The target was an IclR family transcriptional regulator domain-containing protein from Saccharopolyspora rectivirgula, possibly a single domain of it.

Target sequence: MTVSPGTRVAAHATSLGRVLLAWEPAERVEQVINEYGLPRLTPYTITDPEEFREILAVVREQGWSMVVNEREEGLISLSAPVRDHHGQVVAAVASSTSTGRTTPEKMREEVLPELLEAAKRISTELGNHSA

Starting nanobody, numbered sequentially along the chain: EVQLVESGGGLVQAGGSLRLSCAASGFTLSDYINTWYRQAPGKEREWVAAILISGSTFYADSVKGRFTISRDNSKNTVYLQMNSLKPEDTAVYYCNVRPVYDRIPDDEYWGQGTQVTVSS

The two are predicted to dock like this:
């Protein structure tokens, strides 16, 4: 099983979709790109496949994703991976808000630590103890 | 105050080489993702290469094997070594710096750009 039904439509433009794809094999990512494309949803949407692969590598290295304006103008979404007892990413914890209510910097400073802790706690409940 | 200064552009014959530099002041380059973009007249800006905080490098398919991105932390400078240049590499090259989170236009810093012109 590759991508959940909920991430299929806008996976490239949401923090949830990016988190779920970031630890998938490269051939799986290529499959998603080939099947769905990277359609432009706003002026800010990343649509270049090479840039998208780089973005997924960033997500993998930092352990979370924040996406601003890409699915919808004014939308900020933030996601962190949930891992099972094998260490595999099986879900994500997400928080969404608007640029009218806060800033990406405040989301990173104030929301991200709580989101990461929640994801870690859920992963521990699924039997993941490696971090 | 954040400053990015590109240099090293110029006119070169096809098959030649250039080395672009992007020197940063006001922050430590290695704490950020460093990216080169290029833009030819009348075209959209094109992502070229990136070096992540970890040092991992990524390249557009059109430049893979010909371009190399690197970073010298002691000089707070990122480089783009461009070999086997082709006329289609002609563009203004921009240095970009962004935080560790996904690309957000208002959280990025850009240099002024340096012109690379490759003649036949």
């Amino acid at each position: 099983m590759t991508v959940s039904p909920g991430t299929r439509v806008a996976a490239h433009a949401t923090s949830l979709g990016r988190v779920l794809l970031a630890w998938e094999p490269a051939e799986r990512v290529e499959q998603v790109i080939n099947e769905y494309g990277l359609p432009r949803l706003t002026p800010y949407t990343i649509t270049d496949p090479e840039e998208f692969r780089e973005i997924l590598a960033v997500v993998r290295e930092q352990g979370w994703s924040m996406v601003v304006n890409e699915r919808e103008e004014g939308l900020i979404s933030l996601s962190a991976p949930v891992r099972d007892h094998h260490g595999q990413v099986v879900a994500a914890v997400a928080s969404s808000t608007s640029t009218g209510r806060t800033t990406p910097e405040k989301m990173r400073e104030e929301v991200l630590p709580e989101l990461l802790e929640a994801a870690k706690r859920i992963s521990t409940e699924l039997g993941n103890h490696s971090a | 105050e954040v400053q990015l200064v590109e240099s090293g552009g110029g006119l070169v014959q096809a098959g030649g080489s250039l080395r672009l530099s992007c020197a940063a002041s006001g922050f430590t380059l290695s704490d950020y993702i460093n990216t080169w973009y290029r833009q030819a007249p009348g075209k959209e800006r094109e992502w070229v290469a990136a070096i992540l905080i970890s040092g991992s490098t990524f390249y557009a398919d059109s430049v893979k094997g010909r371009f190399t991105i690197s970073r010298d932390n002691s000089k707070n400078t990122v480089y783009l070594q461009m070999n086997s240049l082709k006329p289609e590499d002609t563009a203004v090259y921009y240095c970009n710096v962004r935080p560790v989170y996904d690309r957000i236009p208002d959280d990025e810093y850009w240099g002024q750009g340096t012109q690379v012109t490759v003649s036949s």

All structures were computed rather than measured, so every effect on binding is a prediction.

In step 1, A50E+R98G+V100M+R103D was predicted to lower binding sharply. In the starting binder, A50 of CDR2 lay against target E54. In CDR3, R98 formed a salt bridge with the same glutamate, V100 touched target W64, and R103 paired with target E51 beside I46. The variant could not be placed reliably, leaving its contacts unknown. Removing arginines and adding carboxylates opposite an acidic helix probably created repulsion, although no substitution could be singled out.

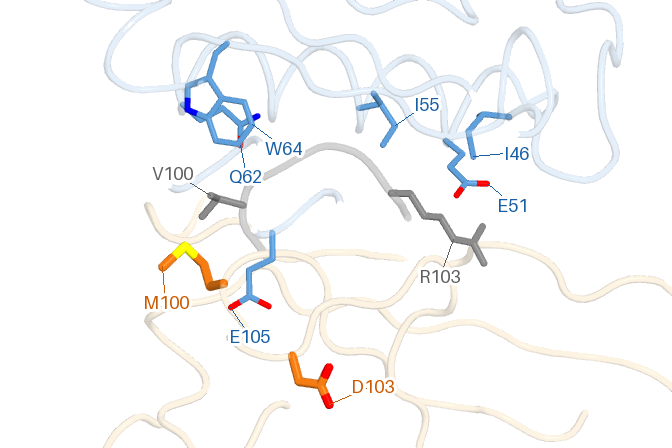
V100M and R103D overlaid on the earlier pose near target I46, E51 and W64, with old side chains gray, new ones orange and target residues blue. The close-ups each come from a single predicted structure, whose polar contacts are dashed; some don't hold up in repeat predictions, and the text doesn't count them.

For step 2, I33E+A50G+D102N+R103K, the binding prediction was much weaker than for the running best, still the starting design. Binder I33 in CDR1 had made a hydrophobic contact with target V58, while D102 in CDR3 had a salt bridge with target R18 and a hydrogen bond to S65. No dependable model of the new complex emerged. A charge beside the valine and a neutral amide opposite the arginine were both plausible liabilities, inseparable from the changes at binder positions 50 and 103.

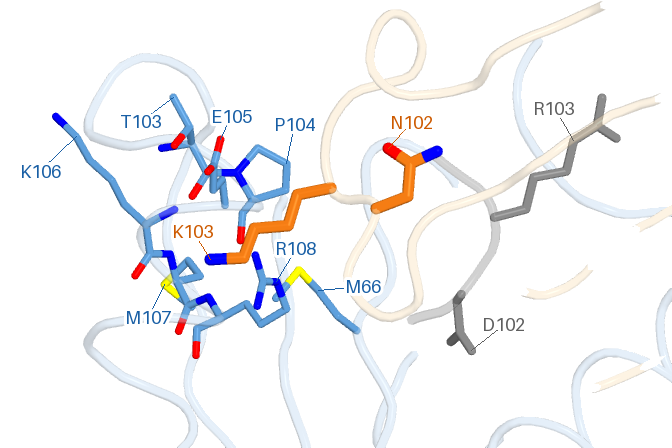
D102N and R103K overlaid on the earlier pose, with target M66, P104 and R108.

With V100I+Y101W+D102E+R103N, in step 3, the binder was expected to hold the target far less firmly. These substitutions rewrote a continuous stretch of CDR3, including Y101, which had made a backbone hydrogen bond to target Q62. The variant's position on the target was uncertain. Asparagine could not replace the salt bridge from binder R103 to target E51, but the loop's shape may also have changed.

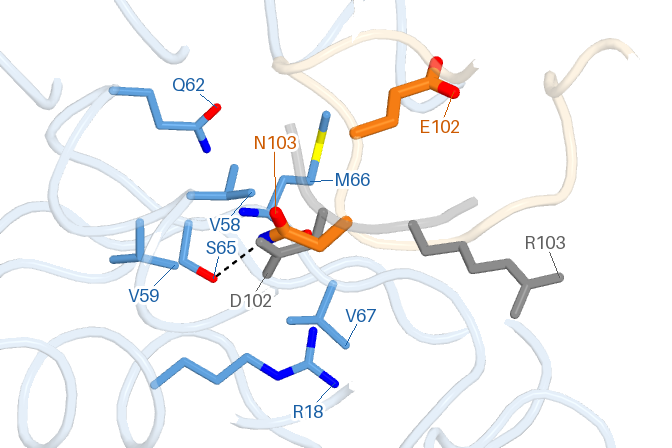
D102E and R103N, with target R18, Q62, S65 and M66.

In step 4, L52M reduced predicted binding. Binder L52 in CDR2 had rested against target E54, A57, V58 and E61, along one face of a helix. Methionine is also hydrophobic, but it gave no trustworthy arrangement of the complex. The compact, branched shape of leucine may have suited this surface better than a longer, flexible chain.

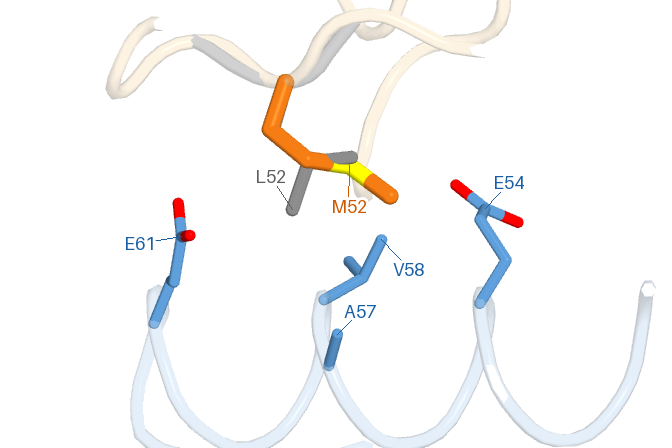
L52M overlaid on the earlier pose, with target E54, A57, V58 and E61.

In step 5, R98K was predicted to weaken binding. The substitution retained the positive charge that binder R98 had offered target E54, yet the complex could no longer be modeled with confidence. Charge alone therefore seemed insufficient. Arginine reaches farther than lysine, and its flat guanidinium group can engage both oxygens of a carboxylate.

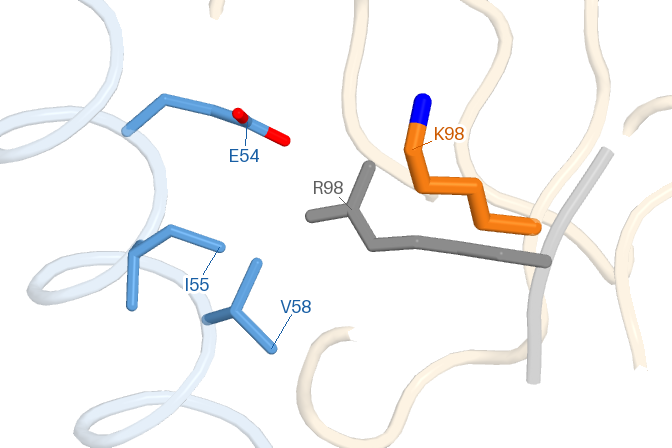
R98K, with target E54, I55 and V58.

The substitutions of step 6, S56L+F58Y+R98K+P105F, greatly weakened modeled binding. In the binder's CDR2, S56 had hydrogen-bonded to target E61 and F58 had covered target E54 and A57, while P105 in CDR3 had met target Y44. The new contacts could not be established. R98K had already been unfavorable alone, and the larger loss here suggested a further cost, perhaps from removing the serine hydroxyl or replacing the loop's rigid proline.

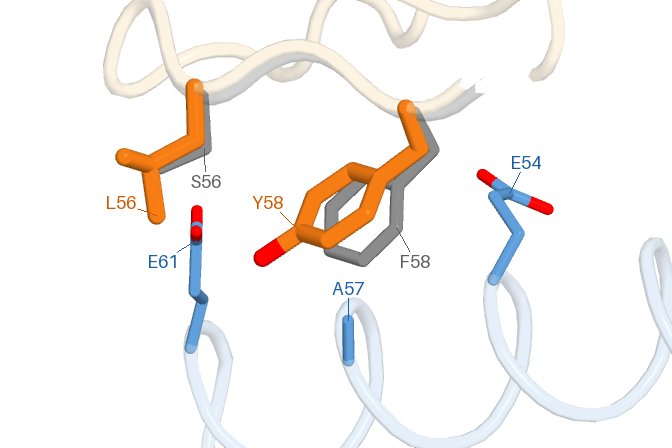
F58Y and S56L overlaid on the earlier pose, with target E54, A57 and E61.

When L52F+F58Y+Y101A+D102E was introduced in step 7, predicted binding went down. The variant enlarged the binder's CDR2 side chains facing target E54 and A57, removed the ring at position 101 and lengthened the acid that paired with target R18. It had no well-defined placement. Phenylalanine, like methionine, may have fitted position 52 less well than leucine, but the combination could not resolve this.

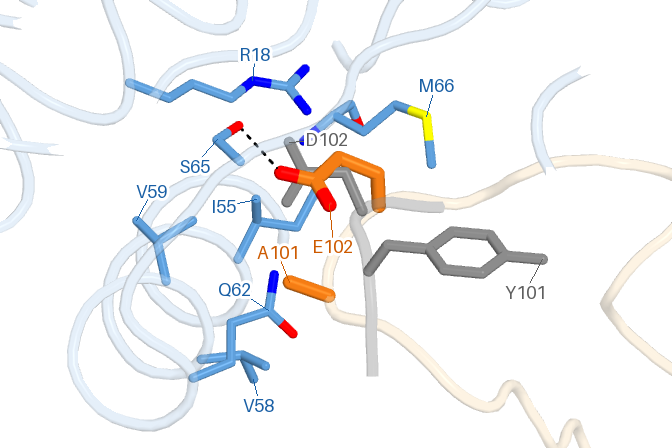
D102E and Y101A, with target R18, Q62, S65 and M66.

For step 8, A50P+S54G+S56G+R98K, computed binding fell far below that of the running best. Binder S54 and S56 had both donated hydrogen bonds to target E61, which glycine has no side chain to provide. The binding geometry was left unresolved. Beyond the cost of R98K, the proline and glycines may have disturbed the backbone of CDR2.

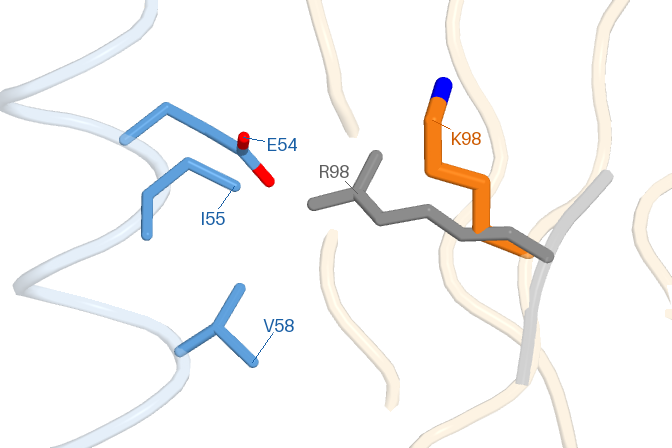
R98K overlaid on the earlier pose, with target E54, I55 and V58.

With I104W, in step 9, the binder was expected to hold the target about as firmly as before. Binder I104 in CDR3 had lain against target V68 and P104. Tryptophan kept the V68 contact and exchanged P104 for target T99, while binder framework residue D61 lost its close contact with target E50. The site apparently accommodated a larger hydrophobic group without rewarding it, and the substitution was not retained.

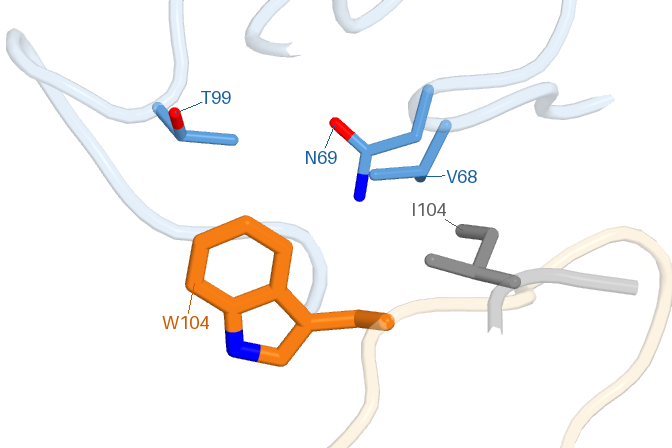
I104W, with the old binder overlaid on the new pose, beside target V68, N69 and T99.

In step 10, R98Y caused a large drop in predicted binding. Tyrosine could not form the salt bridge that binder R98 had made with target E54, and no reliable complex was obtained. Since lysine had cost less, this position seemed to need a positive charge first and the geometry of arginine second.

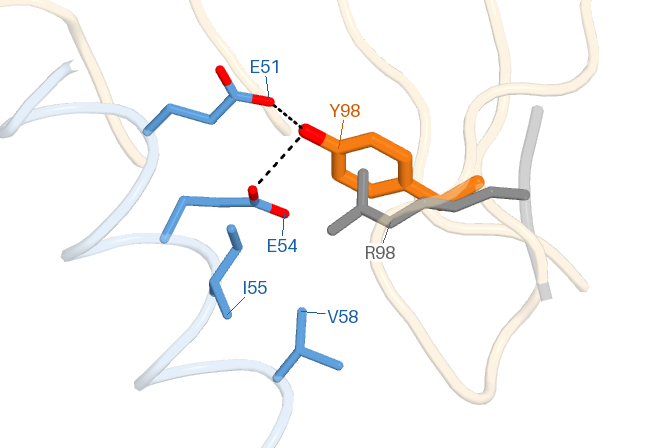
R98Y, with target E51, E54, I55 and V58.

In step 11, A50R was predicted to weaken binding severely. The binder's small alanine had sat directly against target E54, and the arginine variant could not be positioned with any certainty. Although its charge complemented the glutamate, there was probably too little room for it. Earlier variants with glutamate, glycine or proline here had also fared badly, though always alongside other changes.

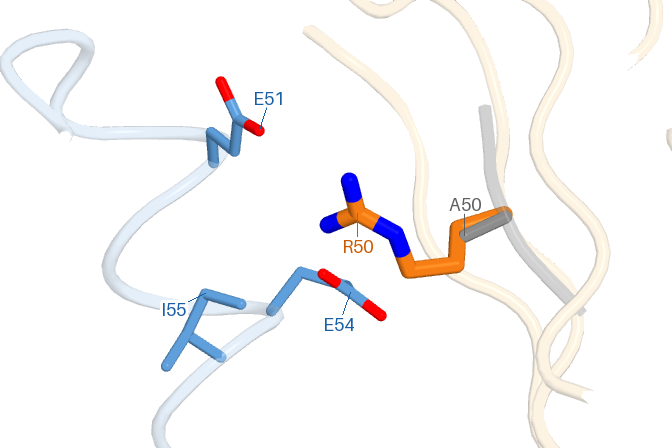
A50R overlaid on the earlier pose, with target E51, E54 and I55.

The substitution of step 12, Y101M, left modeled binding essentially as it was. Binder M101 preserved the backbone hydrogen bond to target Q62 and also nestled against that residue, while the close contact between binder D61 and target E50 disappeared. A bond made through the backbone need not depend on the side chain, which may explain the tolerance. The starting design remained the running best.

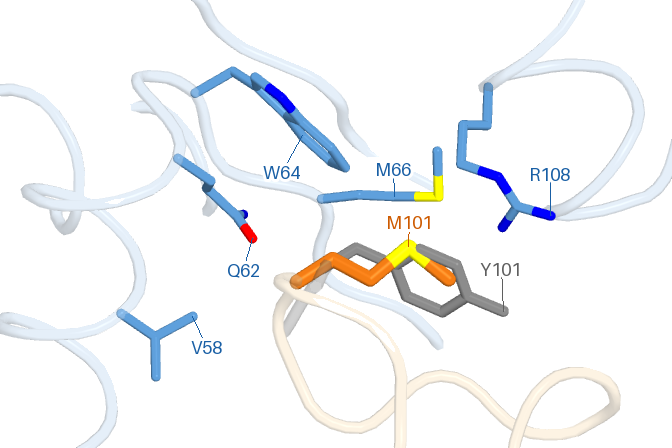
Y101M, with target Q62, W64, M66 and R108.

When I33K was made in step 13, predicted binding went down. Binder I33 had offered a nonpolar surface to target V58, and with lysine the model did not settle on a clear binding mode. Together with the earlier variant containing I33E, this suggested that a charge of either sign was a poor match for the valine, despite the nearby acidic residues.

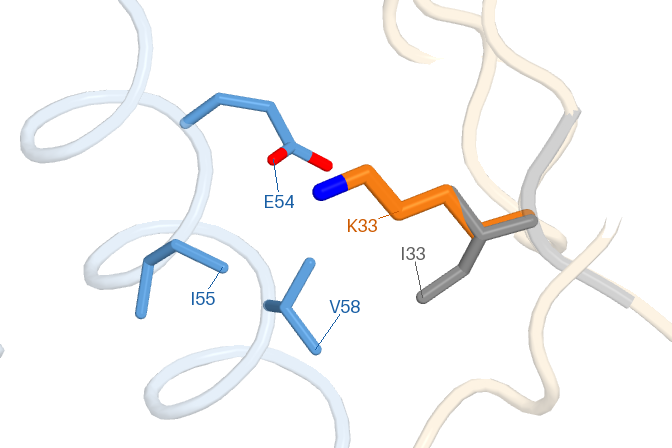
I33K overlaid on the earlier pose, with target E54, I55 and V58.

For step 14, S54D+Y59R+D102E+D106G, computed binding improved, and all four substitutions were carried forward in a new running best. Binder E102 kept the salt bridge with target R18 and the hydrogen bond to S65. Its longer side chain also lay against target I55 and V59, and the residue gained hydrogen bonds to target Q62 and the backbone of M66. The other changes offered no obvious benefit. Binder D54 traded a hydrogen bond to target E61 for a like-charge approach, R59 only grazed target E50, and position 106 made no persistent contact before or after.

Elsewhere, binder F58 extended onto target E50 and R53, and P105 reached target V68. Binder L52 lost target A57, D61 lost its close contact with target E50, and R103 lost its salt bridge with target E51. D102E had also appeared in steps 3 and 7, where the accompanying substitutions may have masked any benefit.

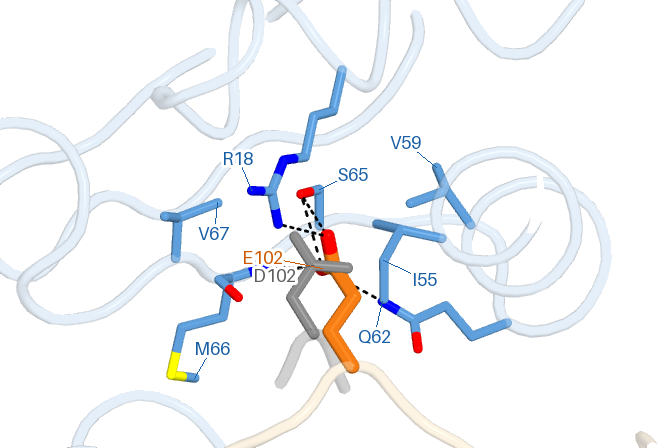
D102E, with target R18, I55, V59, Q62, S65 and M66.

With E102D, in step 15, the binder was expected to hold the target less firmly than the running best. The shorter aspartate still engaged target R18 and S65 but lost I55, V59, Q62 and the hydrogen bond to the M66 backbone. Binder R103 recovered its salt bridge with target E51, which did not make up the difference. This reversion isolated a contribution from glutamate, whose extra methylene probably let it fill the site. E102 was kept.

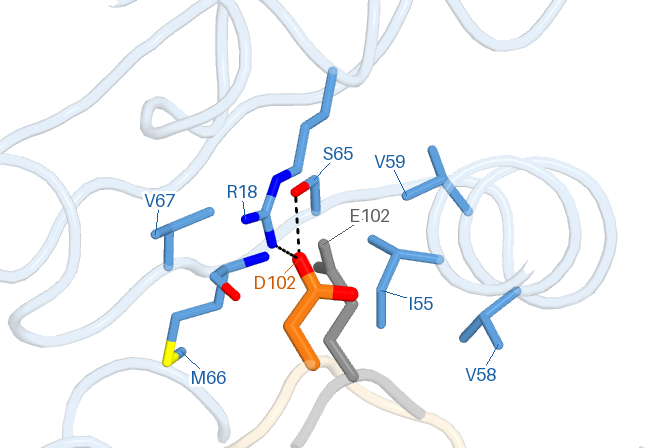
E102D, with target R18, I55, V59, S65 and M66.

In step 16, F58L reduced predicted binding substantially. The ring of binder F58 had spanned target E50, R53, E54 and A57, and the leucine variant could not be placed convincingly. A broad, flat ring probably covered the aliphatic parts of these side chains in a way that leucine could not. Tyrosine had appeared only in unfavorable combinations, so its own effect remained unknown.

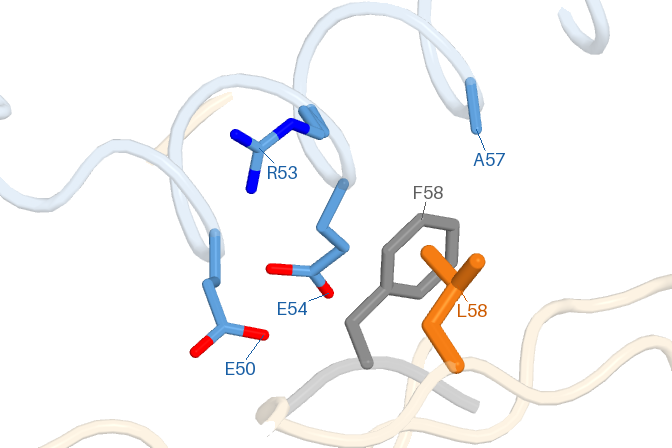
F58L, with target E50, R53, E54 and A57.

In step 17, V100N was predicted to strengthen binding, and it was retained. In the running best, binder V100 only brushed target V58 and Q62, and asparagine did the same. The one contact gained was between binder I104 and target V68. The contacts at position 100 did not explain the improvement, which may have reflected a change in how CDR3 was held.

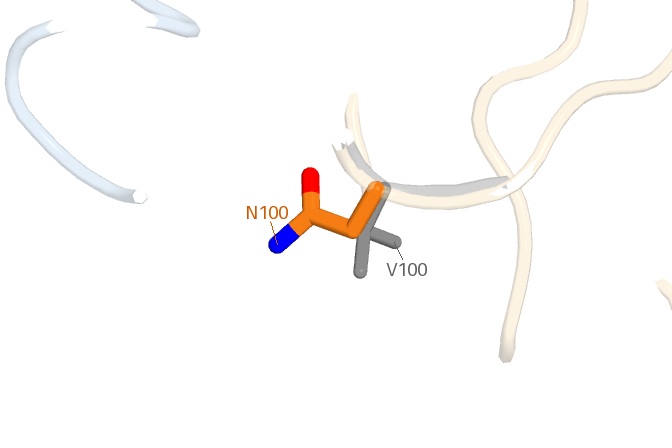
V100N, with no target residue close enough to be drawn.

The best design overall carried S54D+Y59R+V100N+D102E+D106G. Its predicted binding was far stronger than that of the starting design, and its interface was modeled with confidence.

Final sequence: EVQLVESGGGLVQAGGSLRLSCAASGFTLSDYINTWYRQAPGKEREWVAAILIDGSTFRADSVKGRFTISRDNSKNTVYLQMNSLKPEDTAVYYCNVRPNYERIPGDEYWGQGTQVTVSS

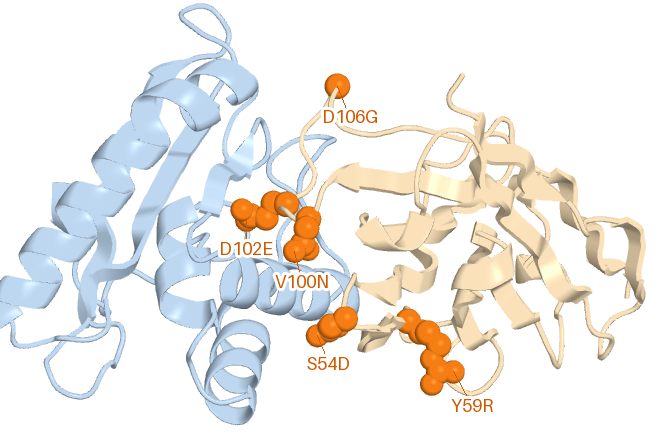
The whole final complex, with the target pale blue, the binder pale orange and side chains that differ from the start as orange spheres.

The predictions favored a binder that covered the target helix from E50 to Q62 and extended CDR3 onto the neighboring strand. On the helix, the preferred binder residues were arginine at 98 to pair with target E54, small alanine at 50, phenylalanine at 58, and branched hydrophobic side chains at 33 and 52 against target V58. Binder W47 added cover over target E50, E51 and E54. The best-supported gain was glutamate at binder position 102, which paired with target R18 while reaching Q62, S65 and M66. Asparagine was preferred to valine at 100.

The final model also contained salt bridges from binder R103, E44 and D107 to target E51, R40 and R108, respectively, none tested in isolation. Binder positions 101 and 104 tolerated methionine and tryptophan, respectively, in the starting design. The predictions argued against replacing binder R98, even with lysine, adding bulk at 50, placing a charge at 33, exchanging L52 or F58 for a differently shaped hydrophobic residue, or shortening the acid at 102.